Designing a minibinder against Sedimentisphaera SigV

The target is the RNA polymerase sigma factor SigV from Sedimentisphaera.

Target sequence: MSNKSSKTKEFTNLLTANYPRIYNFILTLVPNKADADDIMQDTSVIMLQKFDSFRPDSDFVSWAAQIAKYECLKYYRKKRRKSVFTSEVFELLAEEAQYQQDELNKRIEALKTCVSKQNSKDCRLIDMRYFKGMKLREIAEQTERSLQSVFRSFSRIHLNLIKCVRNTLEREGL

Starting binder sequence: MELTEKGVRELVKRAKEIEEEAEEEEREAAEENPSYPYNEELAQILRHYRMEKLGEDVPKILEAVLSQ

Backbone model:
């Protein structure tokens, strides 16, 4: 197996796992869905080209955000909108995008902690719904439960997760 | 297998489709049953959780990209 095959798999894993965080950073900085989609595409190609220089012990999303920031700057310079898009204004927008990304990361980490605290039965339901992508009717069939019973389980799970995430973030001063 | 510029663009398209499908499924569940609350904050976090889990299971995503 060549080094390219191993790096292809690693890059694919990292990009897929972190796609929403990178896209949200871009969308915060460029709040136009079509343009953000194009920038995400171009950013991902540049990420592939530069992946040999990515250090495995560093933060992939932070590394990707640096590339995305540059691509967003290129986007604004092409638009030539004098009243809004100076270098100073762009840096303020980029700082806000980074702040929003940091806040999102804290919420995701809190969620992962809270999911791990659920009992084993609820963890299996969460995995079926959110990891395996099963519809609620499919879950009801597989668990031999009524659809309404499954709804009640997920309503309880959602309330538990919401409370747990908020409590976790409050303990961390957020 | 080697990942090309075209392959990366297809991977991004597929990742976007998966995230959009997940959001639609959550919204449909909330519309179908009023006792299934749609919470935008929780839905966003759960979508990220799902994508992280899919990244850990690369074969599903890679098969989609390579089957084109």
């Amino acid at each position: 197996m060549s080094n390219k095959s191993s790096k292809t798999k690693e890059f694919t894993n990292l990009l897929t796992a972190n796609y929403p965080r990178i896209y949200n950073f871009i969308l915060t900085l460029v709040p136009n869905k079509a343009d953000a989609d194009d920038i995400m595409q171009d950013t991902s190609v540049i990420m592939l080209q530069k992946f040999d220089s990515f250090r495995p012990d560093s933060d992939f999303v932070s590394w990707a955000a640096q590339i995305a920031k540059y691509e967003c700057l290129k986007y604004y310079r092409k638009k030539r909108r004098k009243s809004v898009f100076t270098s100073e204004v762009f840096e303020l927008l980029a700082e806000e995008a980074q702040y929003q990304q940091d806040e999102l990361n804290k919420r995701i980490e809190a969620l992962k902690t809270c999911v791990s605290k659920q009992n084993s039965k609820d963890c299996r339901l969460i995995d079926m719904r959110y990891f395996k992508g099963m519809k609620l009717r499919e879950i009801a069939e597989q668990t031999e439960r009524s659809l309404q019973s499954v709804f009640r389980s997920f309503s309880r799970i959602h309330l538990n997760l919401i409370k747990c995430v908020r409590n976790t973030l409050e303990r961390e001063g957020l | 297998m080697e990942l090309t510029e075209k392959g990366v663009r297809e991977l991004v398209k597929r990742a976007k489709e998966i995230e959009e499908e997940a959001e639609e499924e959550e919204r449909e569940a909330a519309e179908e049953n009023p006792s299934y609350p749609y919470n935008e904050e929780l839905a966003q976090i759960l979508r990220h959780y799902r994508m992280e889990k899919l990244g850990e299971d690369v074969p599903k995503i890679l098969e989609a990209v390579l089957s084109q």

All structures here are models, and every effect on binding is a computed estimate that has not been tested in the lab.

1. The binder swaps E20D and E25P together ranked worse than the starting design. Glu20 had formed a salt bridge with the target's Lys33, which the shorter Asp did not keep. Pro25 retained the backbone hydrogen bond to target Arg129, although proline tends to strain a helix. Either swap could have been the cause, and the starting sequence remained the working design.

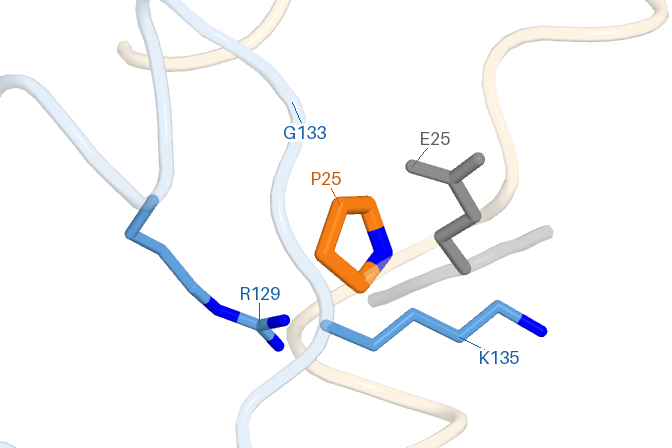
E25P near target Arg129, Gly133 and Lys135, with the old side chain gray, the new one orange and target residues blue. Here and below, any dashes link polar atoms that lie close in one sampled model; a bond that most other predictions lack is treated as absent in the text.

2. E52Q, L54F and L62Y scored level with the working design and were not kept. Neutral Gln52 gave up salt bridges to the target's Arg21 and Lys112 and lay against Phe131 instead. Phe54, like the leucine before it, only grazed the target, while position 62 moved from target Thr12 to Lys9. The salt bridges may have been dispensable, or the new packing may have offset their loss.

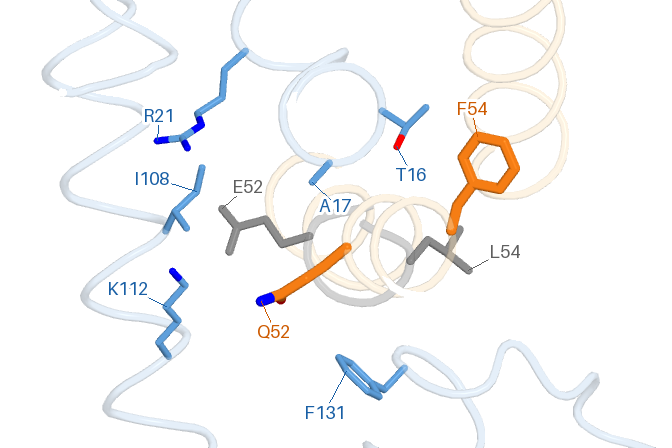
E52Q and L54F with target residues including Thr16, Arg21, Lys112 and Phe131.

3. E28P, L46Y and D57Q were strongly disfavored by the calculation. Leu46 had rested on the target's Leu111 and Tyr130, whereas Glu28 and Asp57 had made little or no contact. The variant could not be placed reliably on the target, leaving no new contacts to interpret. Crowding by Tyr46 and a proline within the first helix were both plausible causes.

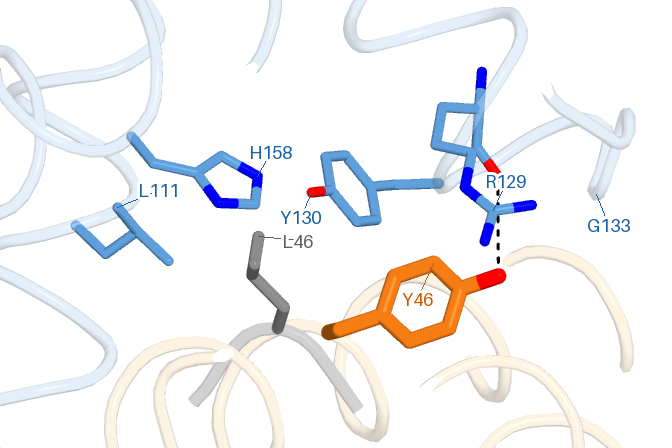
L46Y among target residues including Leu111, Tyr130 and His158.

4. L42N with K53Q ranked below the working design. Leu42 had packed against the target's His158 and Ile162, but Asn kept only Ile162. Gln53 lay on target Phe131 just as Lys had. A smaller, polar residue probably suited the hydrophobic site at 42 poorly, though that swap was not tested alone.

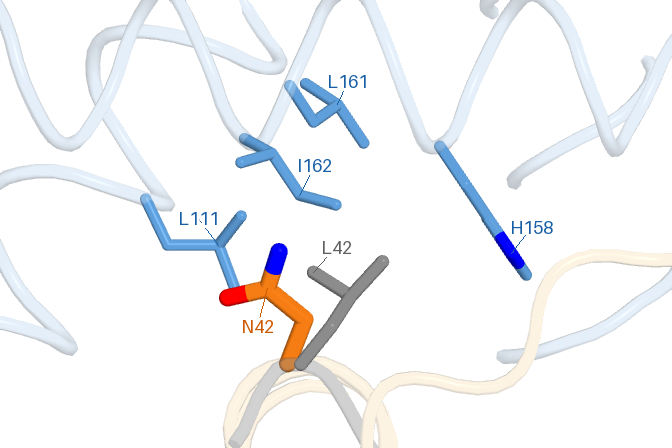
L42N beside target Leu111, His158, Leu161 and Ile162.

5. The combination of E25D, L42G and R50E was computed to be very unfavorable, with no dependable bound model. The original residues had contacted the target at Arg129, at His158 and Ile162, and at Tyr130, respectively. Glycine removes the packing side chain at 42 and weakens helices, but the shortened acid at 25 or the reversed charge at 50 could also have contributed.

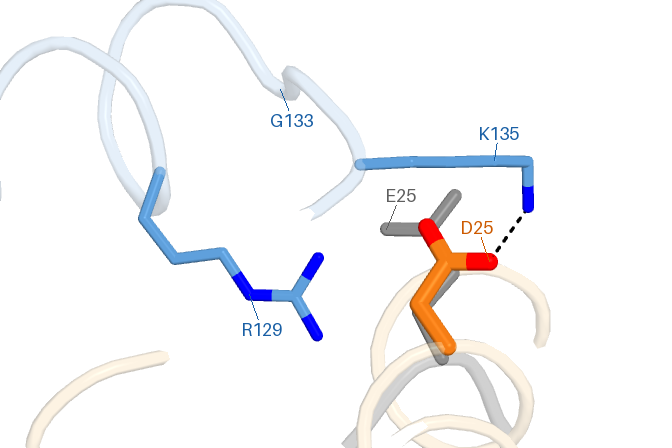
E25D near target Arg129, Gly133 and Lys135.

6. M51T and K53I together were predicted to be harmful. Met51 had lain against the target's Pro20, while the shorter Thr only brushed Ala17. Ile53 kept the contact with target Phe131. The lost Pro20 packing was one candidate explanation, and another was that both new residues are beta-branched, a shape that helices accommodate less readily.

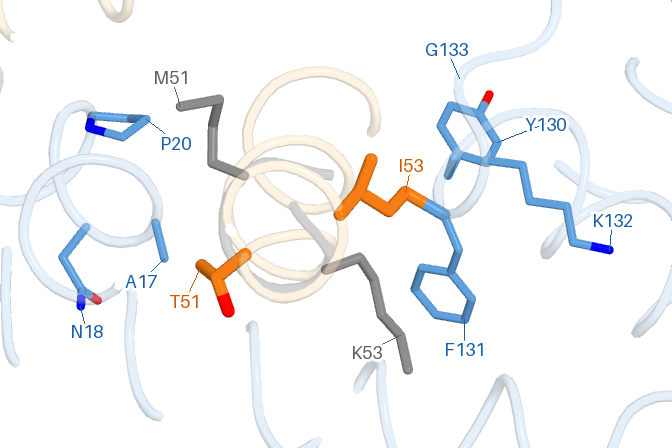
M51T and K53I with target residues including Ala17, Pro20 and Phe131.

7. On its own, L46R ranked worse. Arg still touched the target's Tyr130 but lost leucine's contact with Leu111. Binder Glu26 and His48 also lost hydrogen bonds to target Tyr130 and Asn24, and Glu52 lost its bridge to Arg21. A long, charged side chain apparently fitted this hydrophobic spot badly enough to disturb its neighbors.

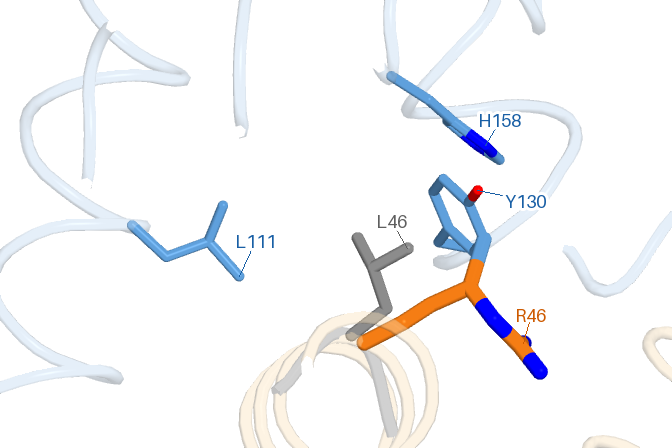
L46R beside target Leu111, Tyr130 and His158.

8. The single swap M51I scored below the working design. Ile still packed against the target's Pro20, so keeping that contact was not enough. Farther away, binder Arg9 lost a backbone hydrogen bond to target Gln41. The contacts did not clearly explain the result, but with design 6 it suggested that flexible, unbranched Met suited this helical position better.

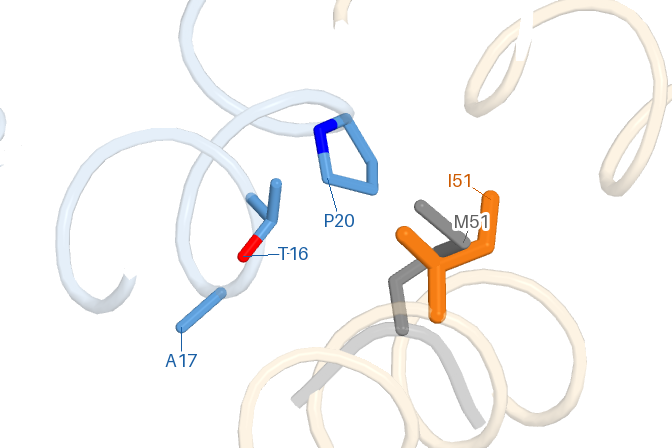
M51I near target Thr16, Ala17 and Pro20.

9. A15V with H48Y ranked better and became the working design. Ala15 had touched only the target's Tyr19, and the larger Val reached Thr16 as well. Tyr48 kept histidine's packing against target Pro20, Arg21, Leu104 and Ile108, exchanging a hydrogen bond to Asn24 for one to the Pro20 backbone. Both swaps plausibly filled space at the interface, and their effects could not be separated.

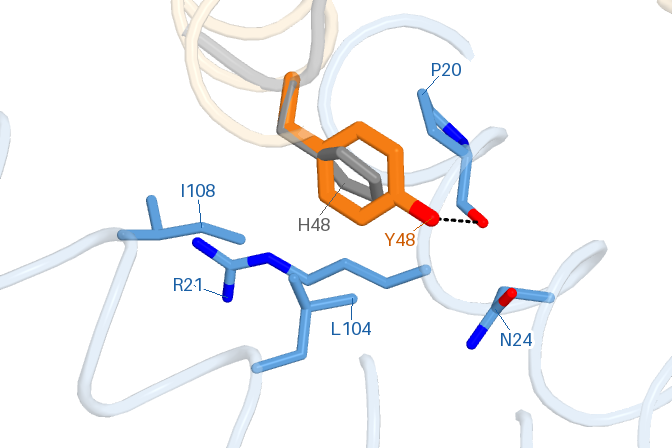
H48Y among target Pro20, Arg21, Asn24, Leu104 and Ile108.

10. V8F, V15Y and M51N scored far below the new working design. Val8 had nestled among the target's Phe11, Ser44, Val45 and Leu48, Val15 against Thr16 and Tyr19, and Met51 against Pro20. No trustworthy arrangement of the complex emerged. The aromatic rings may have overfilled sites that suited valine, and Asn51 also replaced hydrophobic packing with a short polar group.

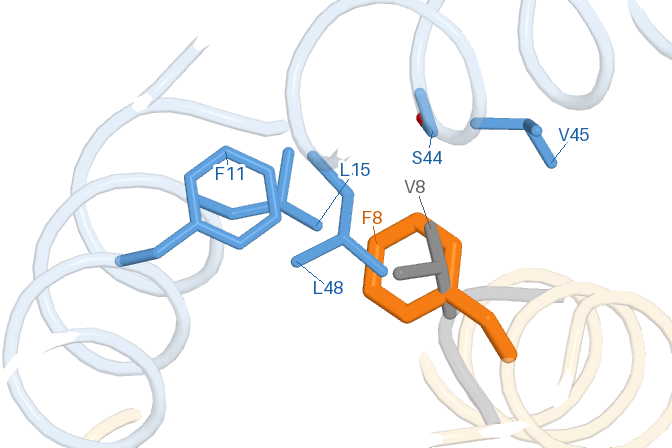
V8F among target Phe11, Leu15, Ser44, Val45 and Leu48.

11. R50M alone was favored by the calculation and was carried forward. Met packed against the target's Tyr130 as Arg had, suggesting that a flexible, uncharged chain served this aromatic surface better. Elsewhere, binder Met1 gained a backbone hydrogen bond to target Thr8, Leu3 regained contact with Leu48, and Glu20 paired with Lys33. The benefit may therefore have been partly indirect.

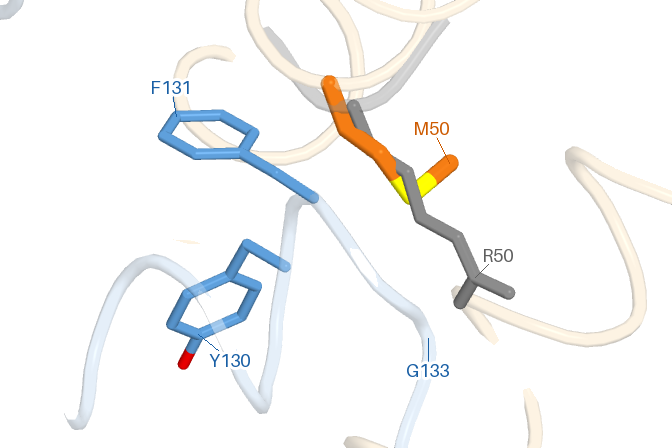
R50M beside target Tyr130, Phe131 and Gly133.

12. E25Y and G55M together ranked much worse. In the working design, Glu25 formed a salt bridge with the target's Arg129 and touched Lys135. Tyr packed on Arg129 and Gly133 and made backbone hydrogen bonds, but could not supply the charge pairing. Gly55 had sat close to target Asn13, Thr16 and Ala17, whereas Met skimmed only Ala17. Lost charge at 25 or added bulk at 55 could have been responsible.

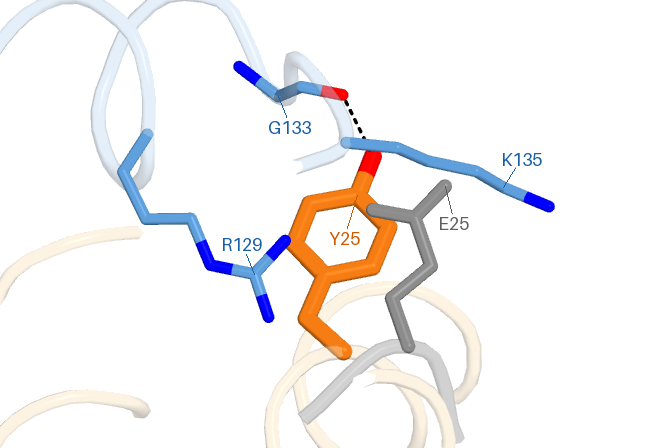
E25Y near target Arg129, Gly133 and Lys135.

13. M50F with E56I was predicted to be very harmful. Phe50 touched the target's Phe131 as well as Tyr130, and Ile56 lost glutamate's marginal contact with Asn13. Distant contacts also disappeared, including that of binder Leu11 with target Leu15. The rigid ring may have shifted the binder despite its extra local packing, although Ile56 could not be ruled out.

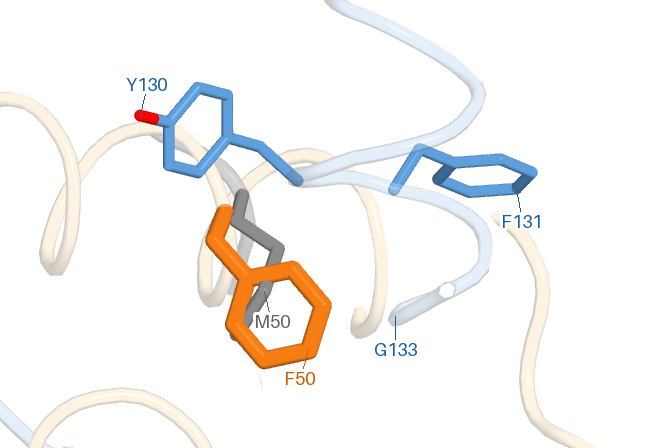
M50F beside target Tyr130, Phe131 and Gly133.

14. E19F and I45L scored above the working design, and both were kept. Glu19 had touched the target's Pro20, and Phe covered Tyr19 too, putting an aromatic ring on a largely nonpolar patch. Leu45 retained isoleucine's contacts with target Arg107, Ile108 and Leu111, and leucine is generally more comfortable in a helix. Either could have helped. The gain came even though binder Tyr48 lost its hydrogen bond to Pro20.

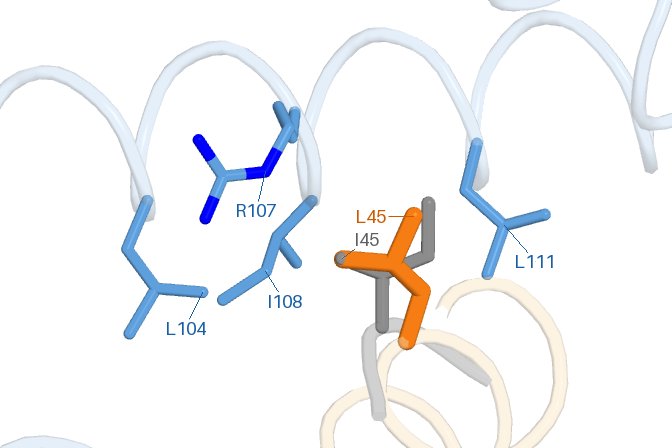
I45L among target Leu104, Arg107, Ile108 and Leu111.

15. V58A was predicted to be harmless but no improvement, so it was not adopted. Ala still packed on the target's Thr12 and Asn13, while losing valine's Thr16 contact and the backbone hydrogen bond to Asn13. This loop position seemed not to need the larger side chain.

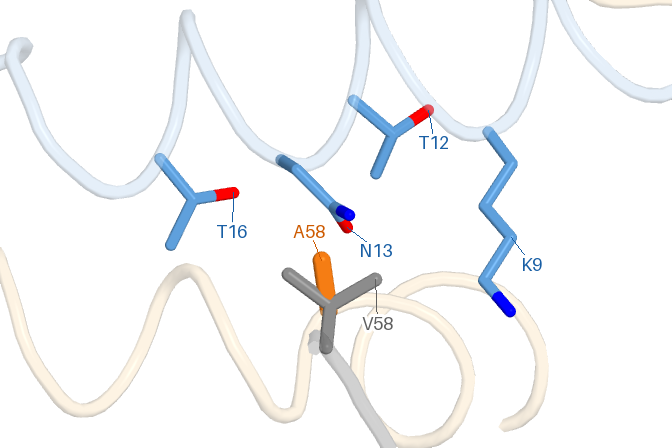
V58A near target Lys9, Thr12, Asn13 and Thr16.

16. R14I, V58A and K60E together were computed to be favorable and gave the next working design. Ala58 kept the backbone hydrogen bond to the target's Asn13 but shed valine's packing, and binder Leu62 gained contacts with target Thr8 and Lys9. Positions 14 and 60 had no consistent target contact before or after. Since V58A alone had been neutral, the gain probably involved the other swaps, perhaps through binder stability or reduced positive charge, but the contacts did not settle this.

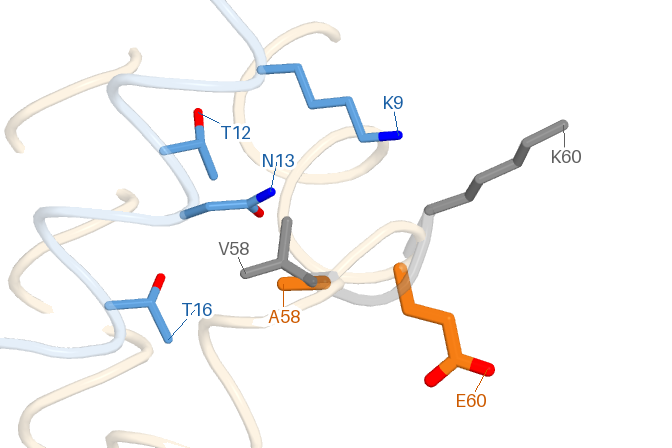
V58A and K60E with target Lys9, Thr12, Asn13 and Thr16.

17. The calculation disfavored E41Q with D57R, and the working design stayed as it was. Glu41 had formed a salt bridge with the target's Arg107, and Asp57 with Lys9. Neither Gln nor Arg held a lasting contact, and binder Ala58 lost its hydrogen bond to Asn13. Removing acids opposite basic target residues was the likely cause, with each swap's share unknown.

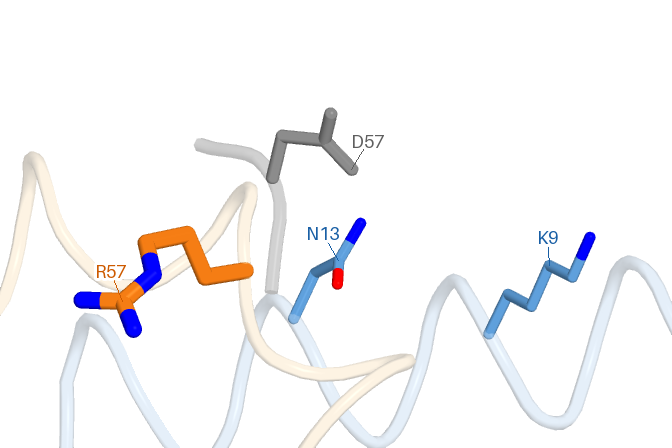
D57R near target Lys9 and Asn13.

The best overall was design 16, which ranked far better than the start and had a confidently predicted interface. It carried R14I, A15V, E19F, I45L, H48Y, R50M, V58A and K60E.

Final binder sequence: MELTEKGVRELVKIVKEIFEEAEEEEREAAEENPSYPYNEELAQLLRYYMMEKLGEDAPEILEAVLSQ

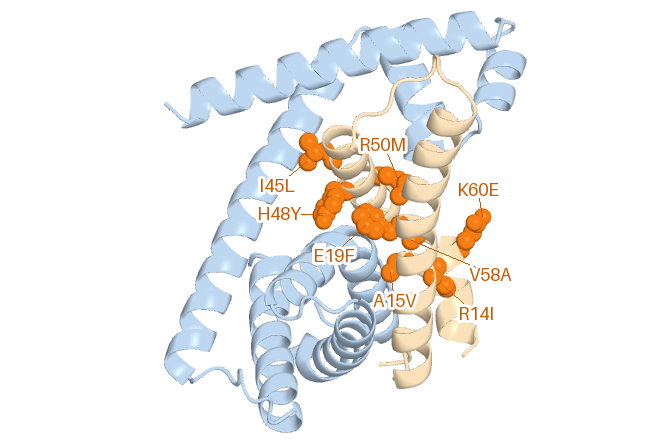
The whole final complex, with the target pale blue, the binder pale orange and side chains that differ from the start as orange spheres.

For this target, the predictions favored hydrophobic side chains of the right size along the binder's first two helices. On the first, Val8 sat in the pocket around target Phe11 and Val45, while Val15 and Phe19 covered the target's Thr16, Tyr19 and Pro20. On the second, leucines at 42, 45 and 46 lined the target surface running from Ile108 and Leu111 to Tyr130 and Ile162. Tyr48 bridged target Pro20 and Leu104, and flexible methionines suited 50, by target Tyr130 and Phe131, and 51, by Pro20. Binder Tyr36 and Tyr49 added aromatic packing but were never varied.

Around this core, the predictions favored keeping acids opposite the target's basic residues: Glu20 with Lys33, Glu25 with Arg129 and Lys135, Glu41 with Arg107, and Asp57 with Lys9. That evidence came from combined swaps, and Glu52 appeared more negotiable. Position 58 tolerated either Ala or Val.

The clearest things to avoid were Arg at 46 and Ile at 51, each disfavored alone. With less certainty, the predictions also argued against small or polar residues at 42 and 51, aromatic rings at 8, 15, 46 and 50, bulk at 55, and proline within the first helix.